Biochemist: The target is the bacterial co-chaperonin GroES: MRIKPLGDRVVIKRLEAEEKTKSGIVLPGSAKEKPQEAEIVAVGPGGLVDGKEVRMEVKVGDKVLFSKYSGTEVKLDGEEYTILRQNDILAIVE

The starting minibinder is: SEEERILEQIANTGEYLLERGNFRAFERMLERRARLLRRLGARDIARLLERFGERLQERLLSGELSPEETEEVIREFRRVMERARRRLAQ

A model of the two together, with the target as the first chain:
């Protein structure tokens, strides 16, 4: 990993979303934007950010959900990463 | 509003997790988002979500949910989210 995020930022790598759900459950009526899956590849140190103490709640290797309109995309050596702030992470997938 | 955006994120992410049977991630997501809503002053809405999470937790103590039971949970979650949206609009 070559990107070292500062403050409350994290670096994620988008995981390929499955077009078809292998699920027994898909209810009709949901047309809202689906979140995207990603893996945490780097985590900032936290600490004092914008005058507030921030404790990082994610770690490298976590699978997370985020909104695709969040963060800043960065290409490095042909690989695409996204830099987010921790609050842009919607959920940790366990 | 920011509260409306948060509720839509809860609804979309919550259904995503429930559809996949990831109830542990769902409960943790709901707890984090309820805390955020309390911080923003939306205490009644946070309470509504917390009560749903507690009910789900109680159902999970009985064992794994069948596909039919999971569908009921998703429908109930949708109703709870509709109540939350209406409460915010008042």
């Amino acid at each position: 990993m070559r990107i070292k995020p500062l403050g409350d930022r994290v670096v994620i790598k988008r995981l390929e979303a499955e077009e078809k759900t292998k699920s027994g459950i898909v209810l009709p009526g949901s047309a809202k934007e689906k979140p995207q899956e990603a893996e945490i590849v780097a985590v900032g140190p936290g600490g004092l950010v914008d005058g507030k103490e921030v404790r990082m709640e994610v770690k490298v290797g976590d699978k997370v959900l985020f909104s695709k309109y969040s963060g800043t995309e960065v290409k490095l050596d042909g690989e695409e990463y996204t830099i987010l702030r921790q609050n842009d992470i919607l959920a940790i997938v366990e | 509003s920011e509260e409306e955006r948060i509720l839509e994120q809860i609804a979309n992410t919550g259904e995503y997790l429930l559809e996949r049977g990831n109830f542990r991630a769902f409960e943790r997501m709901l707890e984090r988002r309820a805390r955020l809503l309390r911080r923003l002053g939306a205490r009644d809405i946070a309470r509504l979500l917390e009560r749903f999470g507690e009910r789900l937790q109680e159902r999970l103590l009985s064992g794994e949910l069948s596909p039919e039971e999971t569908e009921e949970v998703i429908r109930e979650f949708r109703r709870v989210m509709e109540r939350a949206r209406r409460r915010l609009a008042q």

Structural biologist: Every structure and binding outcome here comes from computation rather than experiment.

Biochemist: Binder Tyr16, in helix 1, rests against target Pro35 and Leu65 and hydrogen-bonds to Glu37. If Tyr16→Val were built, would it outbind the starting design?

Structural biologist: Probably not; it is predicted to fall short, with no reliable bound arrangement. Valine presumably lacks the ring's reach and the hydroxyl's bonding ability.

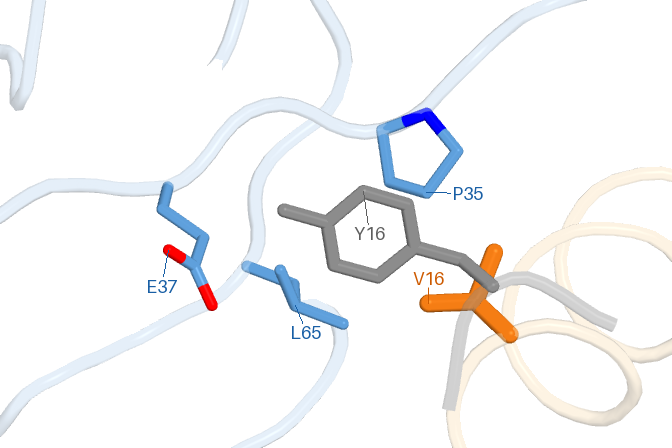
Tyr16→Val near target Pro35, Glu37 and Leu65, with the old side chain gray, the new one orange and target residues blue. Each close-up shows one of several predicted models, with close polar atoms joined by dashes; some don't hold up in repeat predictions, and the text doesn't count them.

Biochemist: Binder Glu15, in helix 1, has no stable contact, and Pro67, in helix 4, grazes target Ile25. Do Glu15→Trp and Pro67→Glu together weaken binding?

Structural biologist: No, predicted binding strengthens, making this the working design. Trp15 lies against target Leu27, Pro28 and Ser30, while Glu67 finds no steady partner. Binder Glu19 also gains target Leu27 and Ser30. The broad ring plausibly helps by covering this loop, though neither mutation is isolated.

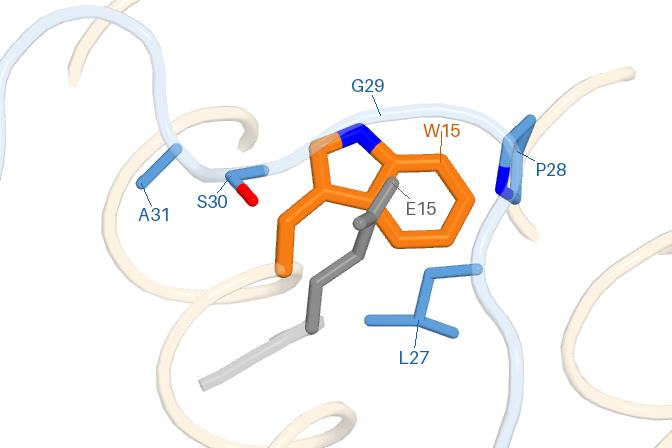
Glu15→Trp beside target Leu27 through Ala31.

Biochemist: Binder Arg33, in helix 2, hydrogen-bonds to the backbone of target Asn87 and Ile89. Does Arg33→Leu enhance binding?

Structural biologist: No, it reduces predicted binding. Leucine only brushes target Leu90, although binder Arg32 picks up backbone bonds nearby. Perhaps a bulky side chain sits poorly here without arginine's bonds.

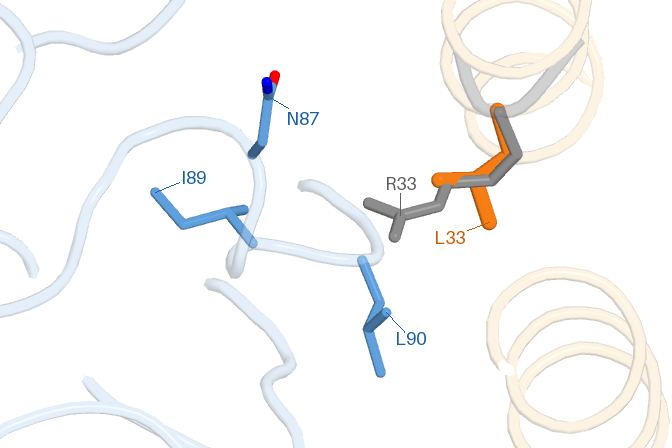
Arg33→Leu near target Asn87, Ile89 and Leu90.

Biochemist: Binder Thr13, in helix 1, leans on target Leu90. Explain what Thr13→Val does.

Structural biologist: It impairs modelled binding. Valine keeps Leu90 and adds target Pro35, while binder Glu19 loses its bond to target Ser30. These contacts don't clearly explain the decline.

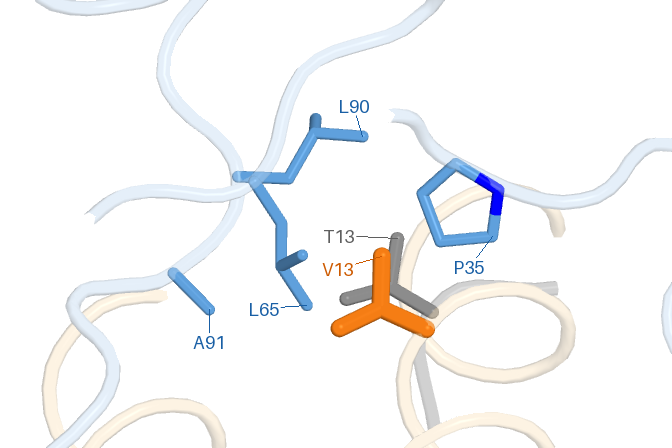
Thr13→Val near target Pro35, Leu65, Leu90 and Ala91.

Biochemist: Binder Ile74, in helix 4, contacts target Leu27. Does Ile74→Ser do anything to binding?

Structural biologist: Yes, it strengthens predicted binding and joins the working design. Serine meets target Pro28 instead, and binder Glu67 reaches target Ile25. A smaller side chain may let the loop settle better.

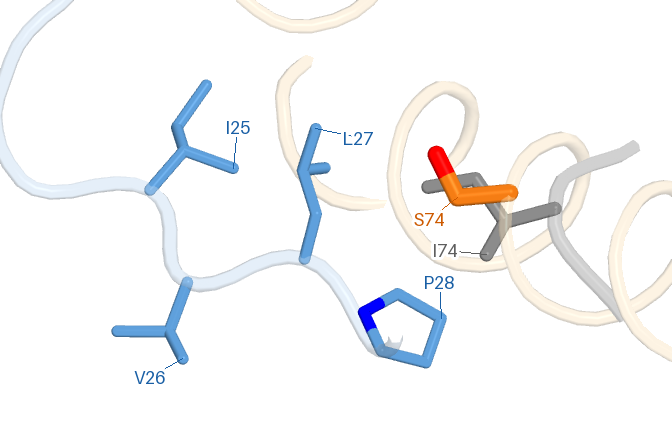
Ile74→Ser beside target Ile25 through Pro28.

Biochemist: In helix 1, binder Asn12 touches target Ala31 and bonds to the Lys32 and Glu33 backbone, while binder Glu19 touches target Leu27. What's the likely effect of Asn12→Met with Glu19→Asp?

Structural biologist: Likely a loss in binding. Met12 lies along target Glu33 to Pro35 without those bonds, the shorter Asp19 makes only glancing contacts, and binder Trp15 loses target Gly29 and Ser30. Either mutation could be loosening the hold on the loop.

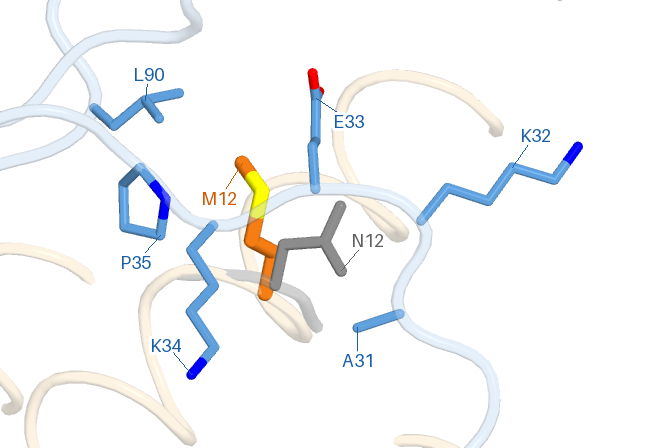
Asn12→Met near target Ala31 through Pro35 and Leu90.

Biochemist: Binder Arg33 still bonds to the backbone of target Asn87 and Ile89. Would an Arg33→Lys mutant beat the working design?

Structural biologist: Probably not; it is expected to bind less well. Lysine merely skims target Ile89 and Leu90. Positive charge alone seems unable to replace arginine's forked hydrogen-bonding tip.

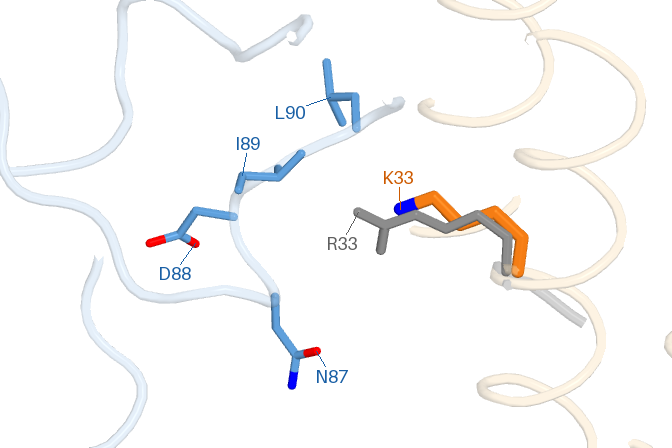
Arg33→Lys beside target Asn87 through Leu90.

Biochemist: Take that same arginine and the binder's Leu65, a loop residue with no lasting target contact. Does Arg33→Ile with Leu65→Ala weaken binding?

Structural biologist: Yes, in the prediction it does. Ile33 just reaches target Leu90, and Ala65 grazes target Lys22. Isoleucine may share leucine's problem of bulk without bonds, but the two mutations can't be separated.

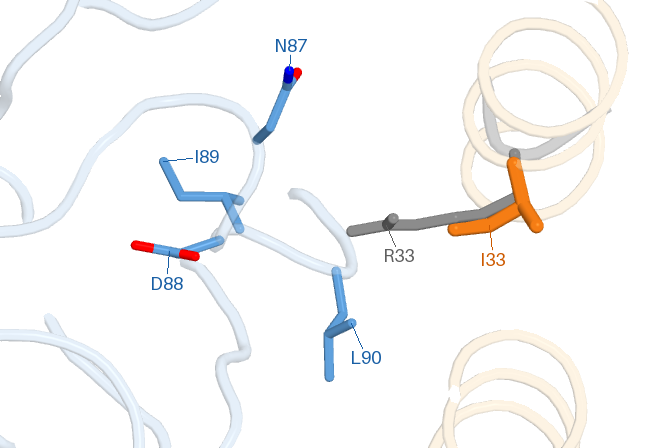
Arg33→Ile beside target Asn87 through Leu90.

Biochemist: Binder Ala25, in helix 2, lightly touches target Ile92 and Val93. Does Ala25→Ser enhance binding?

Structural biologist: Yes, it enhances computed binding, and the working design takes it up. Serine hydrogen-bonds to the backbone of target Ile92 and Glu94. Its hydroxyl probably satisfies exposed backbone groups while adding little bulk.

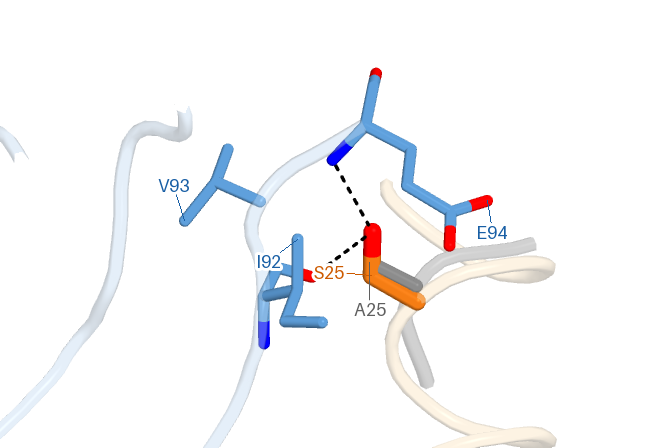
Ala25→Ser beside target Ile92, Val93 and Glu94.

Biochemist: In helix 2, binder Arg24 now skims target Glu94, and binder Arg33 bonds to the target's Asn87 backbone. Explain what Arg24→Ala with Arg33→Lys does.

Structural biologist: It greatly impairs predicted binding. Ala24 stays marginally near Glu94, and Lys33 only brushes target Leu90. Lysine was already unfavorable alone; removing positive charge near Glu94 may add to the cost.

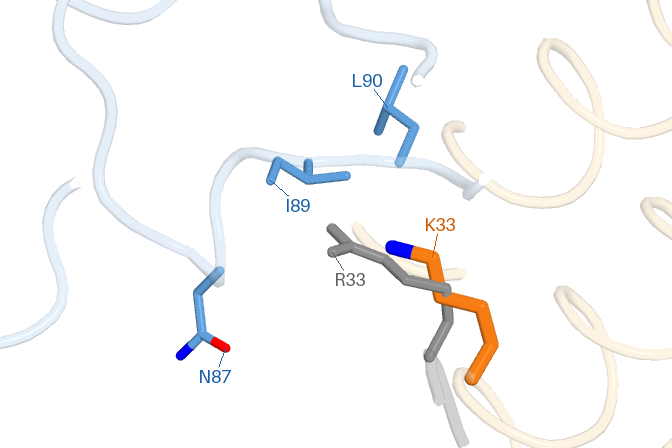
Arg33→Lys near target Asn87, Ile89 and Leu90.

Biochemist: Binder Arg28, also in helix 2, lies against target Glu94 in a salt bridge. Does Arg28→His affect binding at all?

Structural biologist: Yes, modelled binding weakens. Histidine hardly reaches Glu94, and the bridge disappears, probably because it is shorter and mostly uncharged.

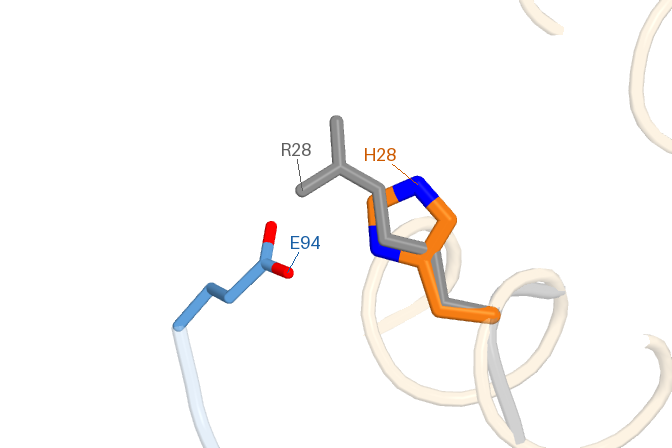
Arg28→His beside target Glu94.

Biochemist: Binder Glu19 sits against target Leu27. What's the likely effect of Glu19→Met?

Structural biologist: Likely a large loss in binding. Methionine keeps Leu27, but binder Trp15 loses target Leu27 and Gly29, and binder Asn12 loses target Ala31. Trp15 also lost contacts in the mutant carrying Asp19, so glutamate's length and charge together may help position the loop.

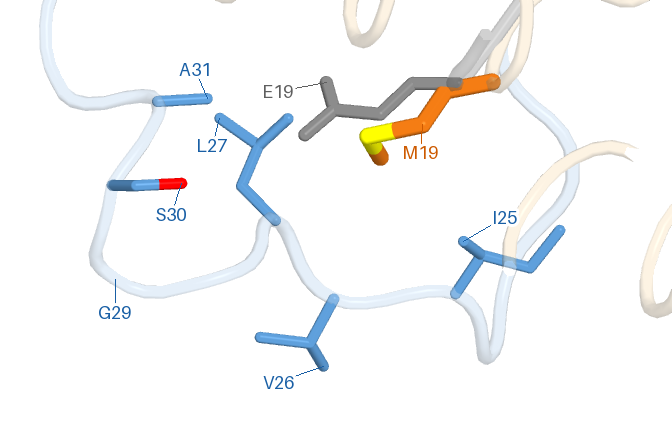
Glu19→Met near target Ile25, Val26, Leu27 and Gly29 through Ala31.

Biochemist: With binder Arg33 bonded to the target's Asn87 backbone, would an Arg33→Ala mutant beat the working design?

Structural biologist: Probably not; they are predicted to be about even, so arginine stays. Alanine scarcely touches target Leu90, but binder Gln9 gains a bond to the target's Asp88 backbone, and binder Glu19 a salt bridge to target Lys20. Arginine's bond thus looks dispensable here, and the larger replacements may have suffered from poor fit.

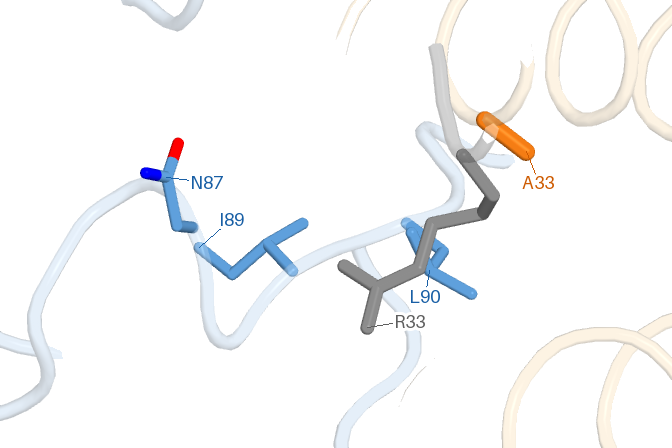
Arg33→Ala near target Asn87, Ile89 and Leu90.

Biochemist: Binder Gln9, in helix 1, contacts target Leu90, and binder Ser74 contacts target Pro28. Does Gln9→Lys with Ser74→Ile weaken binding?

Structural biologist: Yes, predicted binding drops sharply, and the binder has no dependable placement. Restoring isoleucine undoes an earlier gain, and lysine may be awkward beside a leucine, but their shares are unknown.

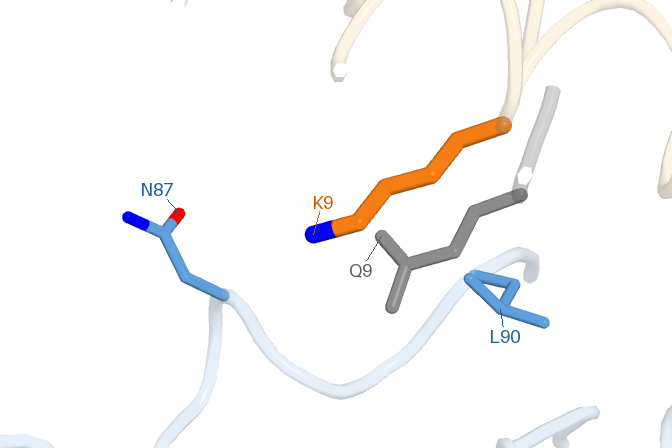
Gln9→Lys near target Asn87 and Leu90.

Biochemist: Binder Asn12 bonds to the backbone of target Lys32 and Glu33, and binder Asn22, in the loop after helix 1, grazes target Val93. Does Asn12→Asp with Asn22→Arg enhance binding?

Structural biologist: Yes, it is predicted to, and this becomes the working design. Asp12 keeps the backbone bonds and adds contact with Lys32. Arg22 lies against Val93, forms a salt bridge with target Glu18 and bonds to the target's Glu94 backbone, though it nears the like-charged target Lys63. Binder Glu19 engages target Lys20 and Thr21. Better charge matching may explain the gain, but neither mutation can be credited alone.

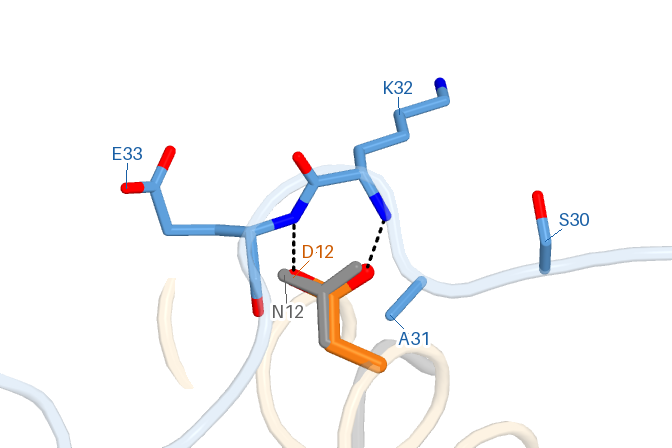
Asn12→Asp beside target Ser30 through Glu33.

Biochemist: Binder Arg78, in helix 4, rests on target Pro28. Explain what Arg78→Glu does.

Structural biologist: It leaves predicted binding about the same and isn't kept. Glutamate also rests on Pro28, suggesting that this contact depends little on charge.

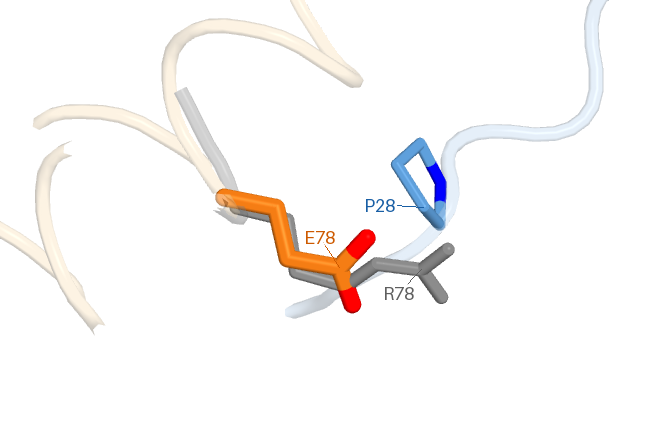
Arg78→Glu beside target Pro28.

Biochemist: Which design comes out best overall?

Structural biologist: The one carrying Asn12→Asp, Glu15→Trp, Asn22→Arg, Ala25→Ser, Pro67→Glu and Ile74→Ser. It is predicted to bind far better than the start, with a confidently modelled interface.

Its sequence is: SEEERILEQIADTGWYLLERGRFRSFERMLERRARLLRRLGARDIARLLERFGERLQERLLSGELSEEETEEVSREFRRVMERARRRLAQ

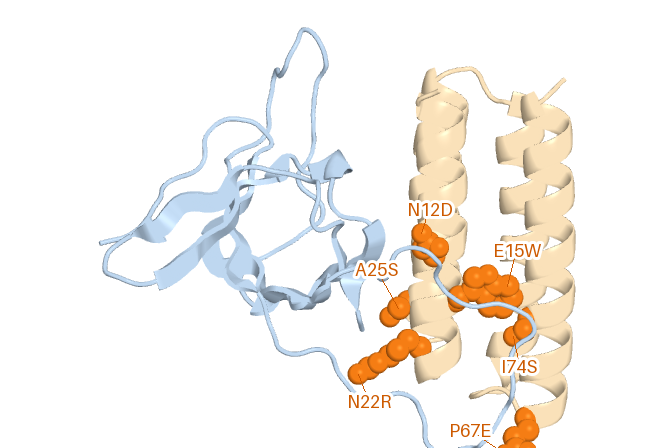
The final complex, with the target pale blue, the binder pale orange and side chains that differ from the start as orange spheres.

Biochemist: So what does GroES want from a binder?

Structural biologist: The predictions favor an aromatic, hydrogen-bonding Tyr16 against target Pro35, Glu37 and Leu65. Along the target loop from Lys20 to Glu33, they favor a short polar backbone partner at binder position 12, glutamate at 19, a small serine at 74 and probably a broad tryptophan at 15.

At the target's C-terminal end, they favor the binder's Ser25 for backbone bonds, Arg28 for the salt bridge to Glu94 and probably Arg22, which also reaches target Glu18. Near target Leu90, binder Gln9 and Thr13 are best retained. Binder position 33 accepts arginine or alanine, and 78 tolerates either charge.

They disfavor shrinking binder Tyr16 to valine, swapping Arg28 for histidine, and putting leucine, lysine or possibly isoleucine at 33. Extra hydrophobicity is no safe bet either: valine at 13 and especially methionine at 19 lower predicted binding even though both still touch the target.